Interviewer: The surface this nanobody covers combines strands, loops and helices on a 6-phosphogluconolactonase-like protein from Saccharomycetales.

The target is: MVSVCKRDSGTDLANELGEFIIKRQNEALLSKQDHFYIAISGGSLINVLKKCLIDNKTIAAKVKWPQWRIYFVDERIVPFDSPDSNYGAFKKAILDPLSHNNDELNEGPTVYALNESLVGNGAAGNEKVAEDYESLLPKFPFHLLLLGFGPDGHTCSLFPNPEHRYLVEERKRHVMYCHDSPKPPSDRITITLPVIKSANSIAFVGEGASKQEILHEIFDIKNEKLPTVMVNDIGKDVYWFVNTIAFEKTKAIDITVV

The starting binder is: EVQLVESGGGLVQPGGSLRLSCAASGSISSFRMLAWYRQAPGKGRELVAGILGSGSTNYADSVKGRFTISRDNAKNTLYLQMNSLRPEDTAVYYCAFSLGYGFSRGGVDYWGQGTLVTVSS

Co-folded model of the target and the binder:
Amino acid sequence: MVSVCKRDSGTDLANELGEFIIKRQNEALLSKQDHFYIAISGGSLINVLKKCLIDNKTIAAKVKWPQWRIYFVDERIVPFDSPDSNYGAFKKAILDPLSHNNDELNEGPTVYALNESLVGNGAAGNEKVAEDYESLLPKFPFHLLLLGFGPDGHTCSLFPNPEHRYLVEERKRHVMYCHDSPKPPSDRITITLPVIKSANSIAFVGEGASKQEILHEIFDIKNEKLPTVMVNDIGKDVYWFVNTIAFEKTKAIDITVV
Amino acid sequence: EVQLVESGGGLVQPGGSLRLSCAASGSISSFRMLAWYRQAPGKGRELVAGILGSGSTNYADSVKGRFTISRDNAKNTLYLQMNSLRPEDTAVYYCAFSLGYGFSRGGVDYWGQGTLVTVSS
């Protein structure tokens, strides 16, 4: 099932996403895992999360951070202090604001990042980064994936161009090394379609005029070569959080507000 | 899959020293955080010291300057050198290994069974 949430302002969109996340948190905490397993994209999504999970104090009060197990759906194979690191950006925007004093222990989330000691060892080392990260993944479906997407229709580091088709064709590995990424930096790891297919819920987030053409491709044309379209086809429960400007050229038949 | 066994606890007089060891049944090189926690009677577990995969360390204010955490990857062992011990250091000490980042008890993937440290005259 695919649903769309459209809001006029970035603040309203962030708050709607935040309430959605809290609902998924609460559902997950009723499961036997007793924790909320979530994987996220980097980029502009991190700023949206800061708006709803840190800056909005009403939503922030509902977040049960100690029960969060946070993963990345893709990552640049760079040191954490690089501006390209998804973990580095997440730490600055989310973890650092949370890390002031602790009541006992200031119980924050647990964040599963790549093994930084493996970075910088060429292509063979990059394969080891992917293998190591795969070993960290939960042995059961993620409760929620939060996905960004690009103007070319990629998501995670699953790209639509022919040279990178090997990524979306993977059916066994859960984490892969993406070499020669069309977007810099060139070396990345990514979760694969099997992981995305198994997830309980998926939420895409996109804003701005730069998304207009690709959202039309995704919802009106339904171009099957795009990884974003593949996710709509295989995902168990797929939501799109978009602002009005981004959705302006899209005529999709259903607009569902959650 | 990984078992942790602490040793080195015991009874010691104030001002004394002890060295705790935590032996792992397998490789510790993939863990992002290794830590020692302690629990005094009737209290919750509290972080004493942690060491990241990078080698960076963090200490509770109450032990800073007196305790030193270290690791030996070849021996799959985590250590806590405790100097200038005080009666308030009396607790069961647990080693804790995590595959993620965060000094949260709920983020610990493997706990040891604990070793008792008693500091009294």

How should I read the comparisons?

Designer: Every structure and effect is computed, and none is confirmed by experiment. Each trial is compared with the parent, the best design so far. Numbering is sequential along each chain, without an antibody scheme.

Interviewer: What do Y101R and S104N do together in CDR3?

Designer: The pair is predicted to bind far more weakly. Binder Tyr101 rests against target Phe80 and Ala113, with a backbone hydrogen bond to Val111. Arginine trades the Ala113 contact for packing and a hydrogen bond with target Tyr87. Asn104 bonds to the backbones of target Pro66 and Gly108, which serine only grazes. Neither swap can be blamed alone.

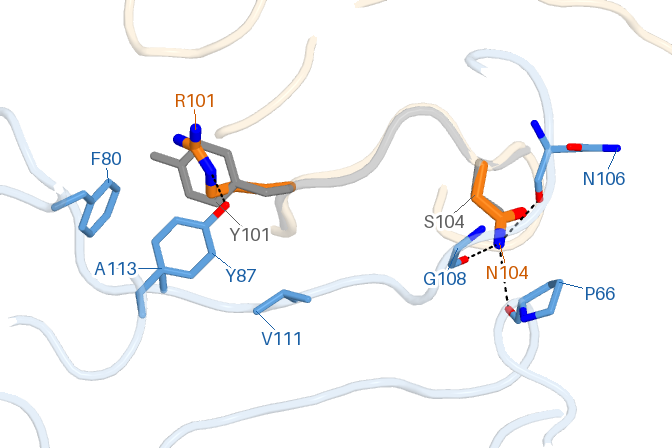
Y101R and S104N near target Pro66, Phe80, Tyr87 and Gly108, with old side chains gray, new ones orange and target residues blue. In every panel, a dashed line is a polar contact in that particular model; the text counts only contacts that most of the models share.

Interviewer: And R32Y with Y101M?

Designer: The predicted effect is strongly negative, and the binder has no reliable placement. In the parent, CDR1's Arg32 forms a salt bridge with target Asp132 and bonds to the backbone of Ala113. Losing that charge may matter, but Tyr101 changes too.

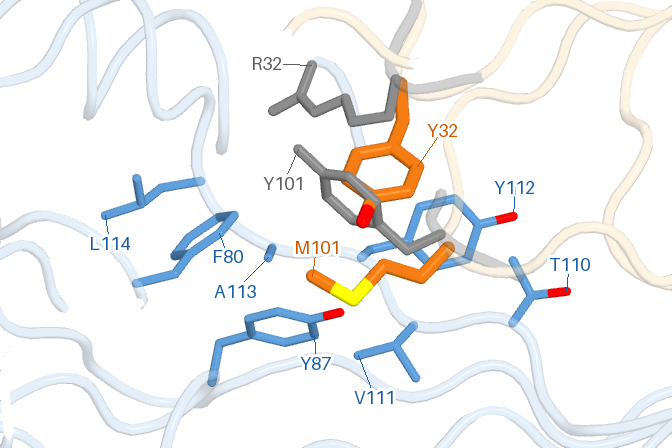
Y101M and R32Y laid onto the parent's pose, near target Phe80, Tyr87 and Ala113.

Interviewer: What about G53M in CDR2?

Designer: It is expected to enhance affinity and is carried forward. Gly53 has no stable contact, while methionine just reaches target Asn115 and Glu116. Its flexible side chain may add a little packing.

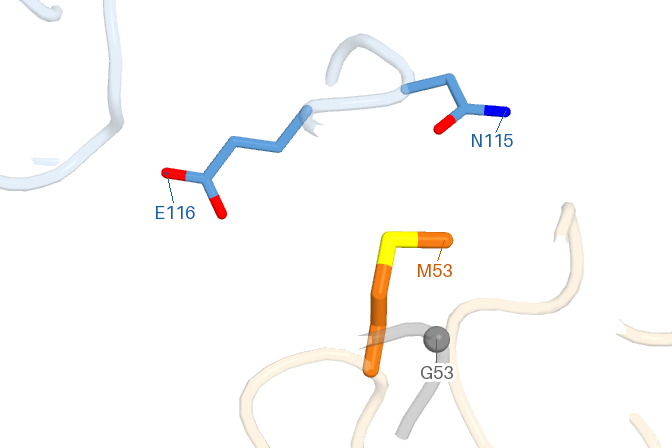
G53M beside target Asn115 and Glu116.

Interviewer: How does G100Y fare in CDR3?

Designer: It is predicted to bind much more weakly. Gly100 skims the target strand from Thr110 to Tyr112, and the variant cannot be placed with confidence. There may be no room for a ring.

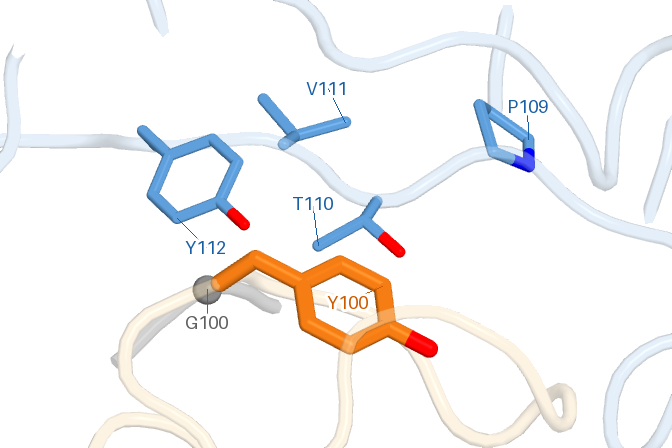
G100Y laid onto the parent's pose, beside target Thr110, Val111 and Tyr112.

Interviewer: And Y101K?

Designer: That is expected to reduce affinity sharply. In this parent, Tyr101 lies against target Phe80, Tyr87 and Ala113. The variant's pose is uncertain, but a charged, flexible chain plausibly suits this largely nonpolar patch poorly.

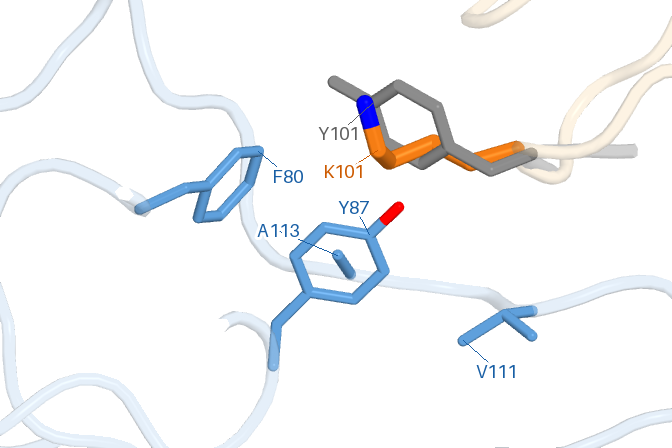
Y101K with target Phe80, Tyr87, Val111 and Ala113.

Interviewer: What happens with F103Y, also in CDR3?

Designer: It is predicted to bind more tightly and becomes the parent. Phe103 only brushes target Glu104, Leu105 and Asn106, whereas tyrosine settles against Leu105. No hydrogen bond appears for the added hydroxyl, so the gain may come from better seating of the ring.

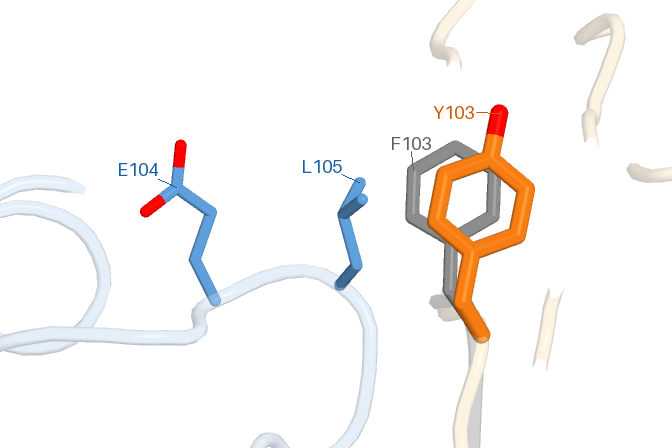
F103Y beside target Glu104 and Leu105.

Interviewer: What about G107Y, further along that loop?

Designer: The predicted effect is large and negative. Gly107 lightly touches target Arg69, Thr110 and Tyr112. Tyrosine leans on Thr110, but binder Ser104 loses its hydrogen bond to the backbone of target Pro66. The added bulk may shift the loop.

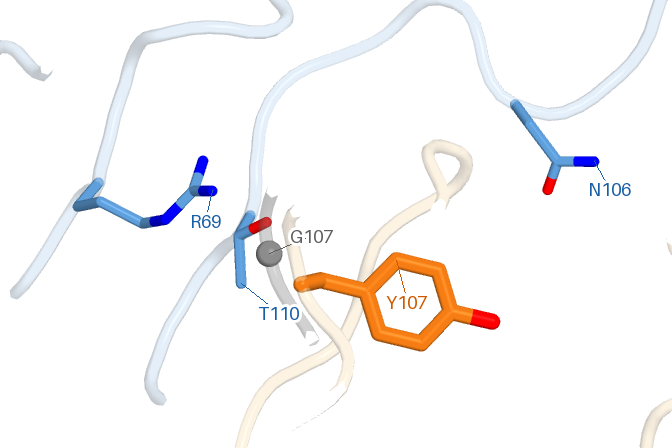
G107Y with target Arg69, Asn106 and Thr110.

Interviewer: And G100F?

Designer: It is expected to reduce affinity greatly. As with tyrosine, no dependable pose emerges. Both results suggest that glycine's close approach to the target strand excludes a ring, though small side chains remain untested.

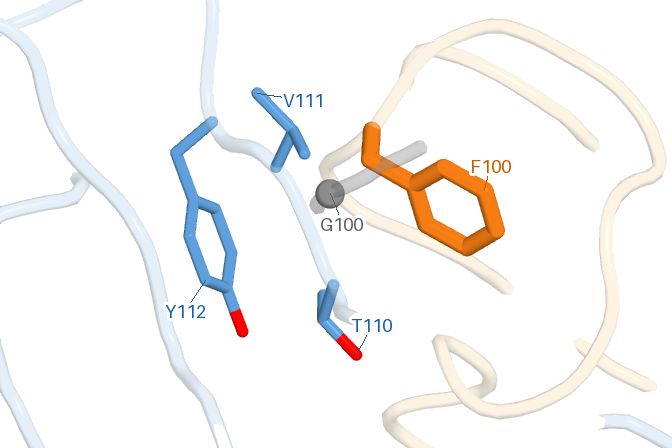
G100F beside target Thr110, Val111 and Tyr112.

Interviewer: What does Y101K do now that the parent carries Tyr103?

Designer: Again it is predicted to bind far more weakly. The ring that covers target Phe80 and Ala113 is gone, and the binder's placement is unresolved.

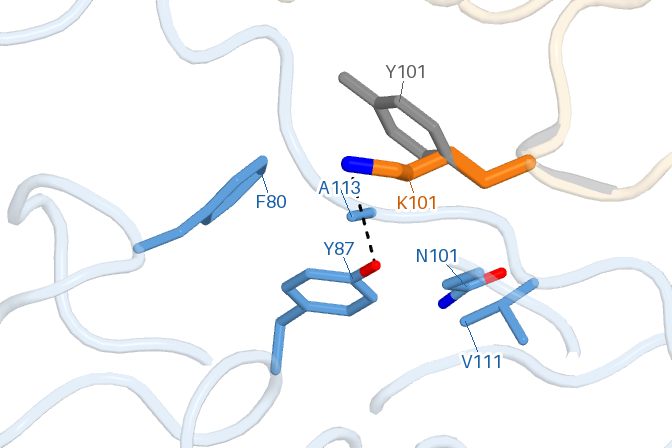
Y101K among target Phe80, Tyr87, Val111 and Ala113.

Interviewer: How about S98G, early in CDR3?

Designer: The predicted effect is about neutral, so the parent stays. Serine's faint contact with target Thr110 disappears, apparently at little cost.

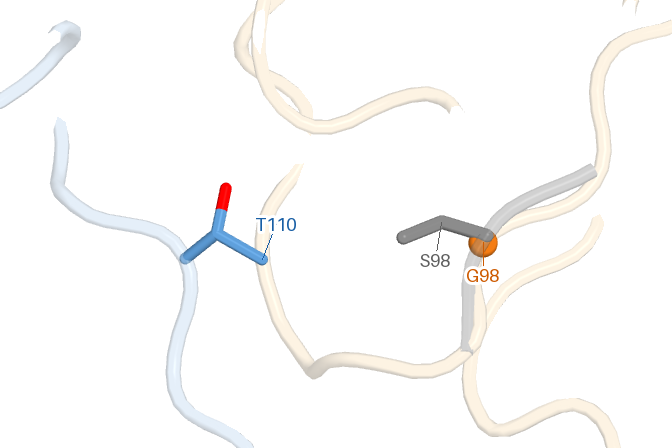
S98G near target Thr110.

Interviewer: And Y101F together with G107E?

Designer: The predicted effect is strongly negative, with no trustworthy pose to inspect. Phenylalanine keeps the ring that meets target Phe80 but drops the hydroxyl, while glutamate adds bulk and charge where glycine skirts target Thr110. Either could be responsible, so this does not show that the hydroxyl is needed.

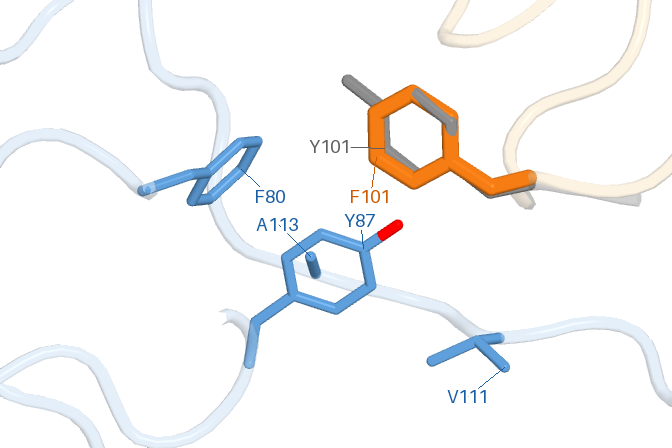
Y101F with target Phe80, Tyr87, Val111 and Ala113.

Interviewer: What do S104N and G106D do together?

Designer: They are expected to enhance affinity, and both enter the parent. Binder Asn104 keeps serine's packing and hydrogen bond with target Pro66, adding a bond to the backbone of Gly108 and contact with Asn106. Binder Gly106 bonds through its backbone to target His35 and Arg69. Aspartate bonds to both as well, and its negative charge adds a salt bridge with Arg69. These polar contacts plausibly help, but neither swap is tested alone.

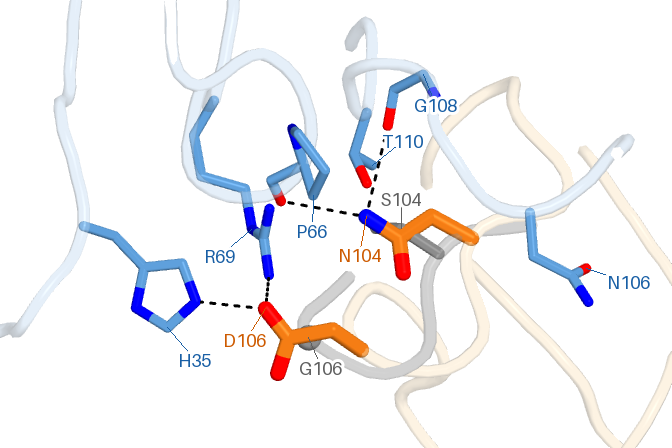
S104N and G106D with target His35, Pro66, Arg69, Asn106 and Gly108.

Interviewer: And Y101K on this parent?

Designer: It is predicted to bind much more weakly. Lysine keeps the backbone bond to target Val111 and contact with Tyr87, but loses Phe80 and Ala113. Binder Tyr103 also loses its packing against target Leu105. The backbone pairing seems insufficient without the side chain's fit.

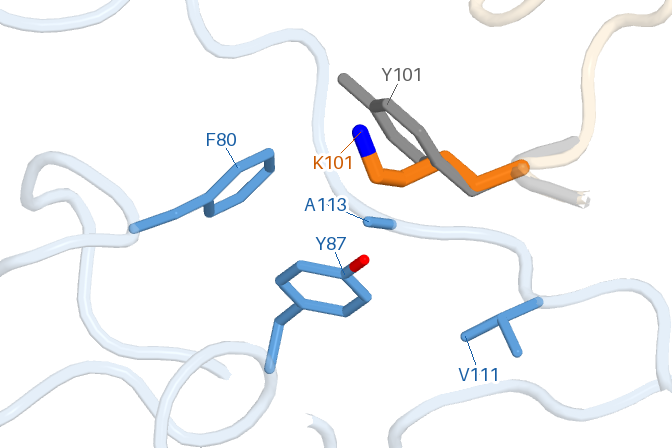
Y101K beside target Phe80, Tyr87, Val111 and Ala113.

Interviewer: What about its neighbour, with G102F?

Designer: The predicted effect is negative. Gly102 grazes target Pro109, whereas phenylalanine rests on Thr110, and binder Asp106 gains packing against target His35. These added contacts do not explain the decline.

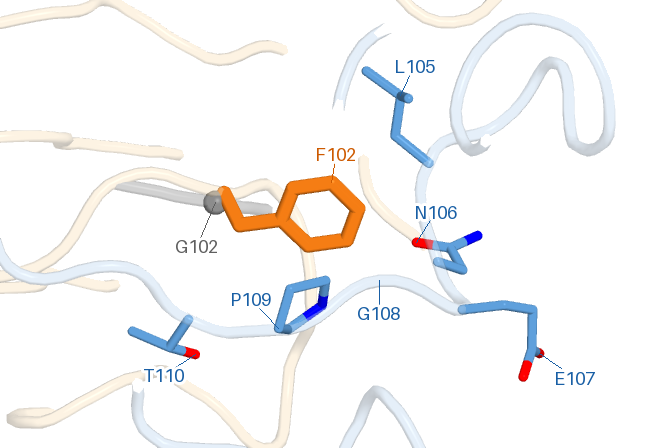
G102F along target Leu105 through Thr110.

Interviewer: And Y101W?

Designer: It is expected to reduce affinity sharply, and the pose is uncertain. Tryptophan may be too large for tyrosine's place against target Phe80, Tyr87 and Ala113. Being aromatic is apparently not enough.

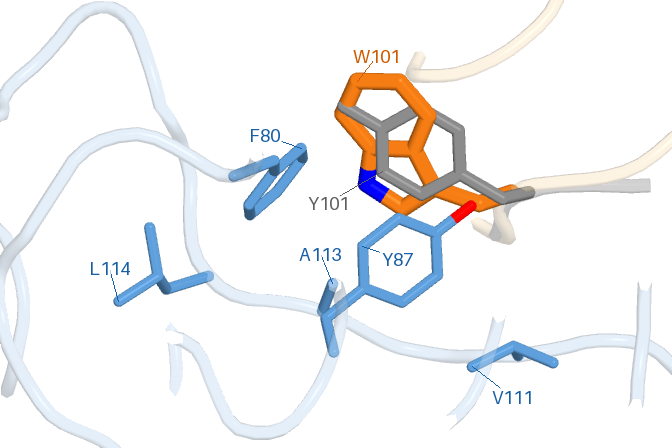
Y101W with target Phe80, Tyr87, Ala113 and Leu114.

Interviewer: Which design comes out best overall?

Designer: The one carrying G53M, F103Y, S104N and G106D. It is predicted to bind far more tightly than the start, with a confidently modelled interface.

Its sequence is: EVQLVESGGGLVQPGGSLRLSCAASGSISSFRMLAWYRQAPGKGRELVAGILMSGSTNYADSVKGRFTISRDNAKNTLYLQMNSLRPEDTAVYYCAFSLGYGYNRDGVDYWGQGTLVTVSS

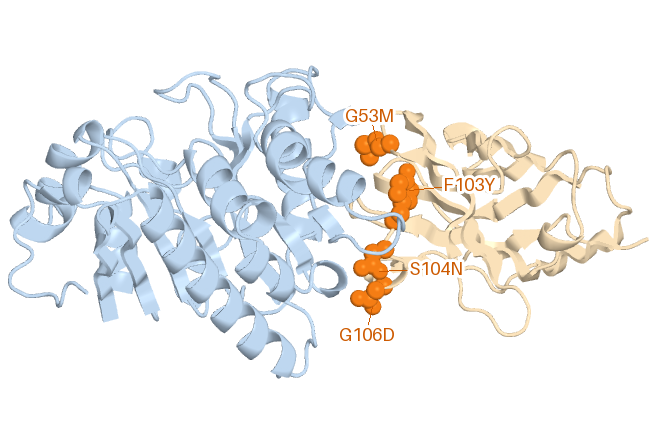
The whole final complex, with the target pale blue, the binder pale orange and side chains that differ from the start as orange spheres.

Interviewer: So what does this target want from a binder?

Designer: The predictions favor an interface led by CDR3, with Tyr101 against target Phe80, Tyr87 and Ala113 and its backbone paired with Val111. They favor Tyr103 on target Leu105, and the polar pair Asn104 and Asp106, the first bonding to the target's backbone and the second meeting its His35 and Arg69.

Around these, flexible Met53 lies against target Asn115, and positively charged Arg32 pairs with target Asp132. Binder Leu99 covers target Leu136, while binder Leu47 and Asn58 meet target Leu105, though these three are never varied.

The predictions argue against lysine or tryptophan at binder position 101, and against aromatic rings in place of Gly100, Gly102 or Gly107, even where a ring gains a contact.